# Nanobody substitutions against a CENP-V/GFA domain-containing protein

The target is a CENP-V/GFA domain-containing protein from Chaetothyriales.

Target sequence: MPSGSCFCGNIKVEYTGDPAMTALCHCADCRKISGGLYSYNIVVPSSNFTVSDGTPKEISKTADSGKTIINGFCPECGTTLYRYGDSFGGKDGMRIIKAGILDDVGVINSNKPGVELFAPERVKWVASVDGAAQKEAM

Starting nanobody, numbered sequentially: EVQLVESGGGLVQAGGSLRLSCAASGSTDFSLLQRWYRQAPGKQRELVASIISPGSTEYVDSVKGRFTISRDNAENTLYLQMNSLKPEDTAVYYCWDLILGRDGDSYWGQGTQVTVSS

The predicted pose of the binder on its target:
Amino acid sequence: MPSGSCFCGNIKVEYTGDPAMTALCHCADCRKISGGLYSYNIVVPSSNFTVSDGTPKEISKTADSGKTIINGFCPECGTTLYRYGDSFGGKDGMRIIKAGILDDVGVINSNKPGVELFAPERVKWVASVDGAAQKEAM
Amino acid sequence: EVQLVESGGGLVQAGGSLRLSCAASGSTDFSLLQRWYRQAPGKQRELVASIISPGSTEYVDSVKGRFTISRDNAENTLYLQMNSLKPEDTAVYYCWDLILGRDGDSYWGQGTQVTVSS
Repeated sequence: MPSGSCFCGNIKVEYTGDPAMTALCHCADCRKISGGLYSYNIVVPSSNFTVSDGTPKEISKTADSGKTIINGFCPECGTTLYRYGDSFGGKDGMRIIKAGILDDVGVINSNKPGVELFAPERVKWVASVDGAAQKEAM
Repeated sequence: EVQLVESGGGLVQAGGSLRLSCAASGSTDFSLLQRWYRQAPGKQRELVASIISPGSTEYVDSVKGRFTISRDNAENTLYLQMNSLKPEDTAVYYCWDLILGRDGDSYWGQGTQVTVSS
């Protein structure tokens, strides 16, 4: 059962089953949320995702379309752990795990991204992932 | 626009079998999660079974071992094989599909009636 934690260790998450998708996202929001050049995402059904310890804080953003995106993060250390929102079926749909927080790098190595979202926004000196589908947007 | 159409419902005696189909049209995008729900008269809609790519499945306890969710990607069709049917399985069955790459919305079919007589 793959598991991860925030930087300070106060919040722990787990998921079960195979991911529905593994992706890099190159959009500006993902760079801001991660503090890196992209986000690395494992997408699972909400029923397969559990906050096993601690209490994340959630912050929402409403797009012009009225669609809501929610990020769950550690209020003590700031680590973003997961996202959900209207574009991923809402609260009962999917959880988008910011999968760099997974504790076992073997899980990360076994989950090479199958797709890169917002590929035209990839930082120019970052190489694409071989074999991953390259999408213009989401 | 995505449209989901269920078929295969009907009247069947207890112990019998039915196979429900849900044909999707109007999208070439990837389905992240597909489900069957059911709603009996006077009750809330409940989850029955889920399937994700690449074929991981989950079932509510009351149908485990009797129902099988599956899909045919070439035909863009979701299935629910229902065996050993009980009167308690009587409901309208709905397919549900979460499709990435559109408005990011989930889609519901119109439902198909399943009636199990004792």

All structures and outcomes here are model predictions, untested by experiment.

## Trial 1: S53→D and D105→N

Problem: Binder S53 (CDR2) grazes target A20, and binder D105 (CDR3) forms a salt bridge with target K67. What does moving the negative charge do?

Solution: The variant underperforms the start in silico, with no reliable pose. Losing the salt bridge may contribute.

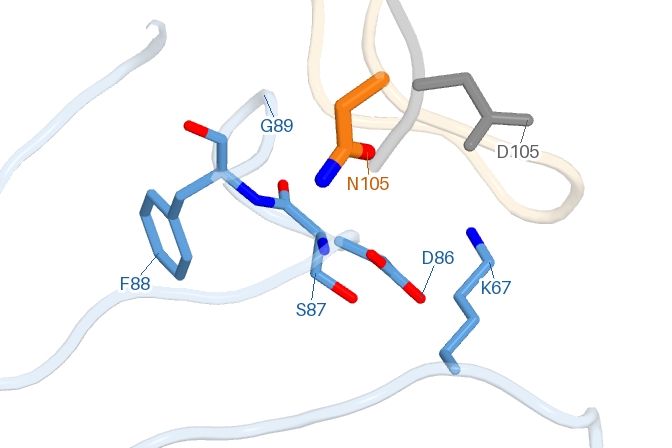
D105→N overlaid on the earlier pose near target K67 and F88, with old side chains gray, new ones orange and target residues blue. Each close-up shows one of several predicted models, with close polar atoms joined by dashes; the discussion ignores those that don't recur across predictions.

## Trial 2: L32→I and S53→R

Problem: Binder L32 (CDR1) rests against target M21 and F88. How does its isomer fare, alongside arginine at 53?

Solution: Predicted binding is worse. The model cannot place this variant confidently, leaving the cause open.

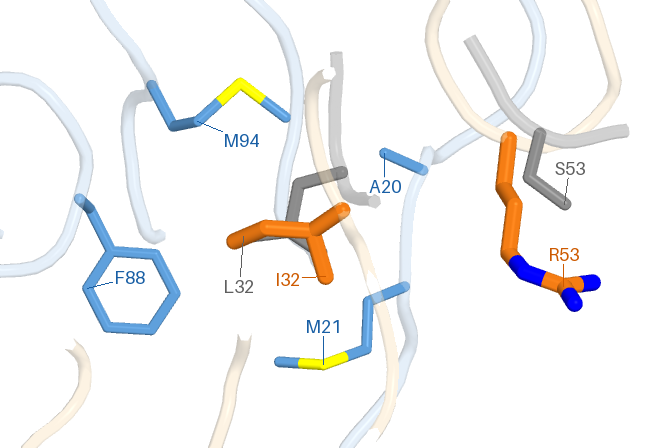
L32→I and S53→R near target A20, M21 and F88.

## Trial 3: I52→Q and L98→D

Problem: Binder I52 (CDR2) contacts target A20 and P45, while binder L98 (CDR3) meets target F88, G89 and M94. Can polar residues serve here?

Solution: The predicted effect is negative, and the pose uncertain. Burying polar groups against nonpolar surfaces is probably costly.

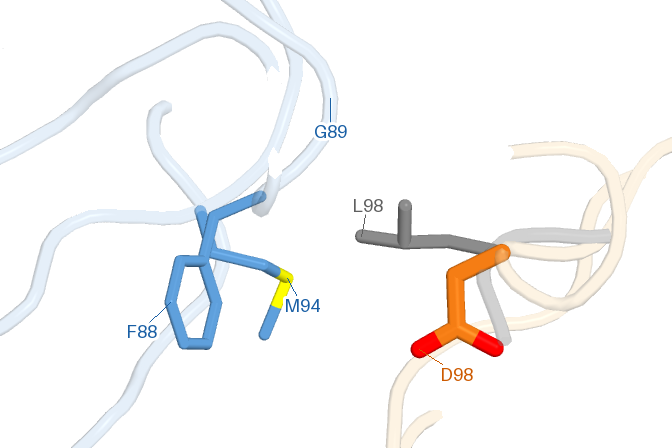
L98→D overlaid on the earlier pose near target F88, G89 and M94.

## Trial 4: L100→Y and D105→N

Problem: Binder L100 (CDR3) touches target M21, F88 and M138. What if it becomes aromatic while 105 loses its charge?

Solution: By the model, binding is less likely, and no dependable pose emerges. Tyrosine may crowd the site, but the missing salt bridge could also be responsible.

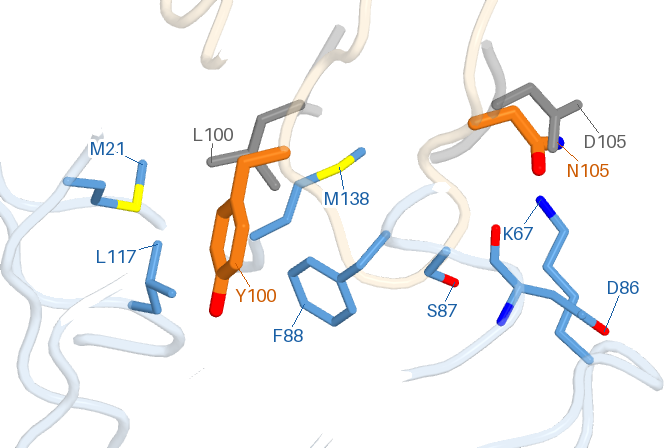
L100→Y and D105→N near target M21, K67, F88 and M138.

## Trial 5: L33→D and G101→D

Problem: Binder L33 (CDR1) leans on target M94, and binder G101 (CDR3) brushes target M138. Do aspartates suit them?

Solution: This pair is predicted to bind more weakly, without a settled pose. A carboxylate at 33 is plausibly a poor partner for methionine.

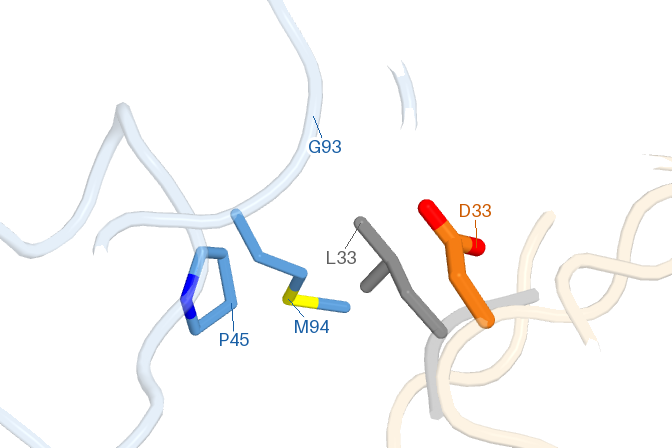
L33→D near target P45, G93 and M94.

## Trial 6: L32→P

Problem: What does proline do in place of the binder leucine touching target M21 and F88?

Solution: It underperforms in silico and yields no trustworthy pose. Proline is shorter and constrains the backbone, so the site may need leucine's reach or flexibility.

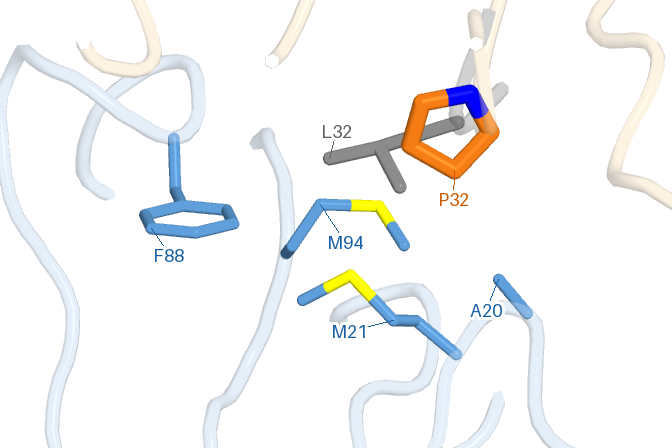
L32→P near target M21 and F88.

## Trial 7: L32→W and G104→A

Problem: Binder G104 (CDR3) lightly touches target K67 and D86 through G89. What happens with alanine there and tryptophan replacing L32?

Solution: Binding is predicted to be worse, and the pose is unresolved. Every replacement for L32 has lost, suggesting a shape preference, though only proline was tested alone.

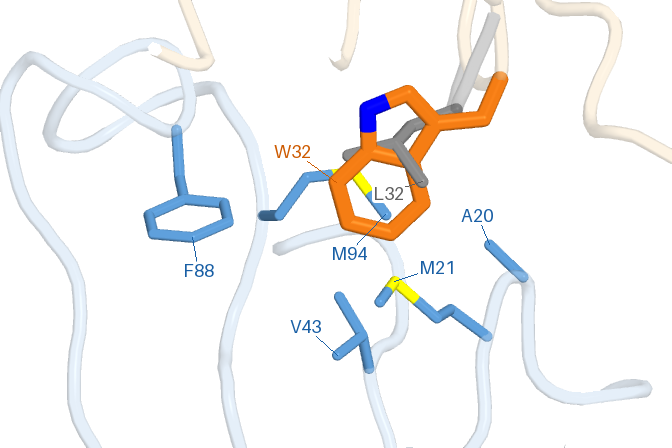
L32→W near target M21, V43 and F88.

## Trial 8: S53→G and S56→D

Problem: In CDR2, binder S53 skims target A20 and binder S56 has no lasting contact. Do these serines matter?

Solution: The predicted effect is negative, with no confident placement. Their sparse contacts do not explain why.

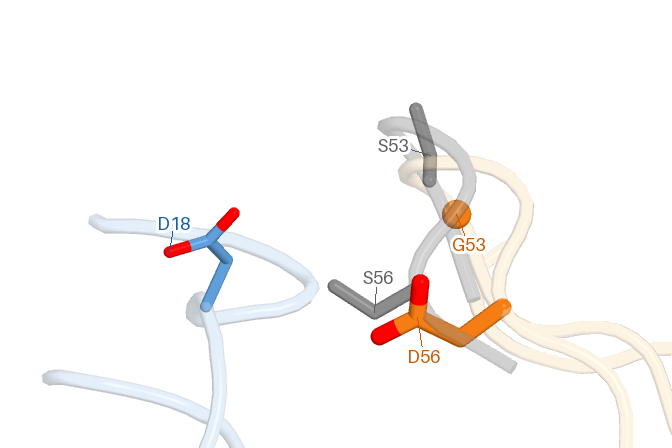
S53→G and S56→D near target D18.

## Trial 9: G101→A and D103→V

Problem: Binder G101 grazes target M138, and binder D103 (CDR3) grazes target K67 and S87. Does a more hydrophobic loop help?

Solution: The model finds binding less likely and offers no firm pose. Removing an acid near the lysine may matter. The start remains the running best.

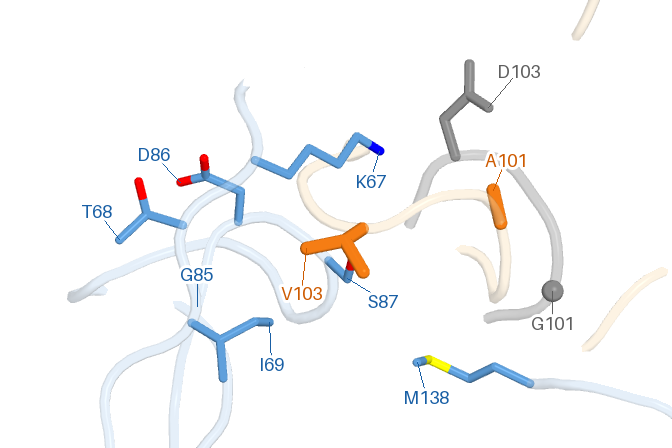
G101→A and D103→V overlaid on the earlier pose near target K67, S87 and M138.

## Trial 10: P54→T

Problem: Binder P54 (CDR2) makes only glancing contact with target D18 and P19. What does threonine change?

Solution: The variant is predicted to bind far better and becomes the running best. T54 hydrogen-bonds to the backbone of target P19 and packs against target A20. Elsewhere, binder L32 reaches target A20, and binder D103 forms a salt bridge with target K67. Unlike proline, threonine can donate hydrogen bonds and leaves the backbone freer, which may help the loop settle.

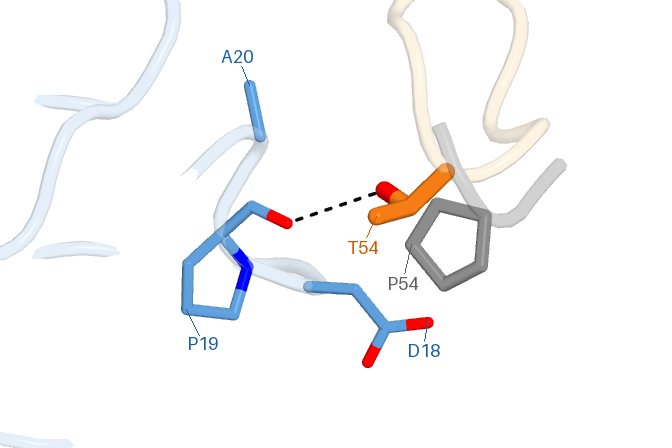
P54→T near target D18, P19 and A20.

## Trial 11: G101→D and G104→A

Problem: In the running best, binder G101 brushes target M138, and the backbone of binder G104 hydrogen-bonds to target K67. What follows from giving both side chains?

Solution: The pair outperforms the running best in silico and is carried forward. D101 still hardly touches the target. A104 makes a backbone-to-backbone hydrogen bond with target F88 and packs against target F88 and M138. Binder W96 gains target G89 and binder L100 gains target K135, while binder L32 and T54 lose some packing.

Alanine's methyl may fill a small gap, though neither substitution is isolated. Both appeared in losing pairs earlier, so a loss need not condemn each member.

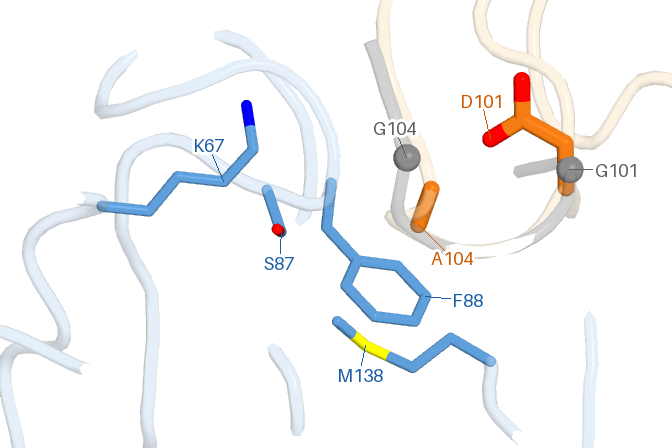
G101→D and G104→A near target K67, F88 and M138.

## Trial 12: R35→K and S53→R

Problem: Binder R35 (CDR1) and S53 hydrogen-bond to the backbones of target D92 and A20, respectively. Can lysine and arginine take over?

Solution: Predicted binding is weaker, so neither is kept. Both bonds survive, and R53 adds packing against target A20. Among other shifts, target K135 loses its salt bridge with binder D29 and its hydrogen bond with binder L100. Those losses may outweigh the gains.

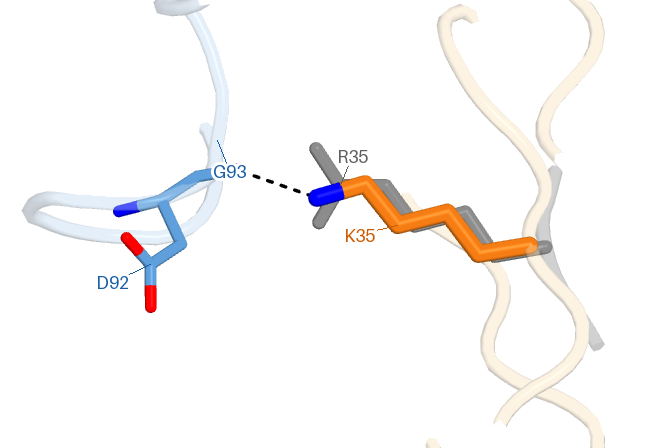
R35→K near target D92 and G93.

## Trial 13: A104→F and D105→T

Problem: Binder A104 nestles against target F88 and M138, and binder D105 pairs with target K67. How do phenylalanine and threonine compare?

Solution: The predicted effect is strongly negative. F104 reaches target M21 but lacks the backbone bond to target F88, and T105 holds target K67 with only a hydrogen bond. Binder T54 also loses its bond to target P19. The ring may displace the loop while the lost charge weakens its anchor.

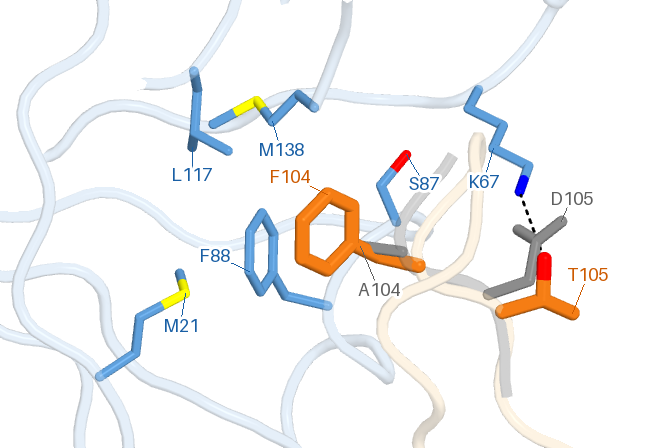
A104→F and D105→T near target M21, K67, F88 and M138.

## Trial 14: L98→F and A104→L

Problem: Binder L98 and A104 both contact target F88. Is there room for larger hydrophobic residues?

Solution: By the model, this variant is far less likely to bind, and its pose is unreliable. Crowding around target F88 is a plausible cause.

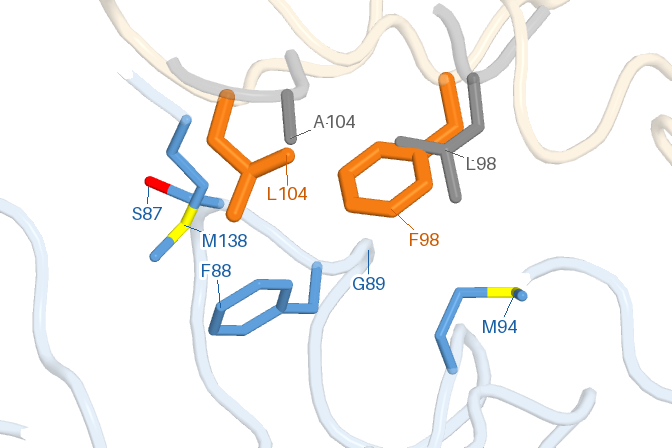
L98→F and A104→L near target F88, M94 and M138.

## Trial 15: L33→Y and L98→V

Problem: Binder L33 and L98 share target M94, with L98 also touching target F88 and G89. What if one grows and the other shrinks?

Solution: The variant is predicted to bind more tightly, and both substitutions stay. Y33 covers target P45, G93 and M94, while V98 retains only target F88. Binder I52 and S56 gain contacts with target D18, although binder D29 and E58 lose their bonds to target K135 and S47. Valine may make room for the ring, but their separate effects are unknown.

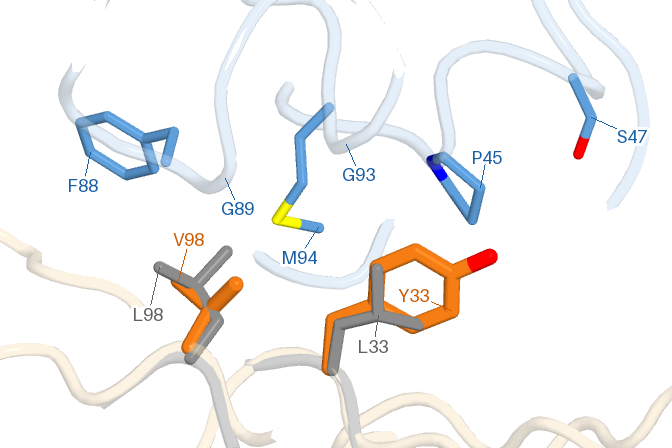
L33→Y and L98→V near target P45, F88, G93 and M94.

## The final design

The best design carries L33→Y, P54→T, L98→V, G101→D and G104→A. It is predicted to bind far better than the start, with a confidently modelled interface.

Final sequence: EVQLVESGGGLVQAGGSLRLSCAASGSTDFSLYQRWYRQAPGKQRELVASIISTGSTEYVDSVKGRFTISRDNAENTLYLQMNSLKPEDTAVYYCWDVILDRDADSYWGQGTQVTVSS

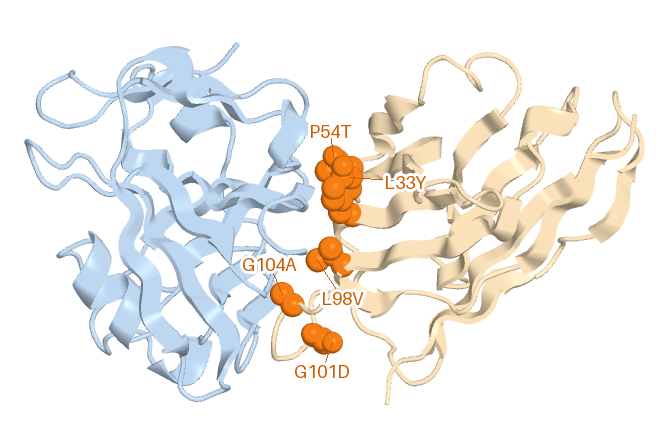
The final complex, with the target pale blue, the binder pale orange and changed side chains as orange spheres.

## What this target wants

The predictions favor hydrophobic side chains of fitting size around target M21, F88, M94 and M138: binder L32 and L100, a small A104, and Y33 paired with V98. Binder I52 covers target A20 and P45.

Polar contacts surround this patch. Binder S53, T54 and R35 bond to the backbones of target A20, P19 and D92, with threonine at 54 the only gain traced to a single substitution. Binder S56 bonds to target D18, and the acidic binder D103 and D105 sit by target K67.

The predictions disfavor proline at binder 32 or 54. With less certainty, since these changes came in pairs, they discourage other replacements for L32 or S53, aspartate at 33 or 98, extra bulk at 98 or 104, and removing the charge at 103 or 105.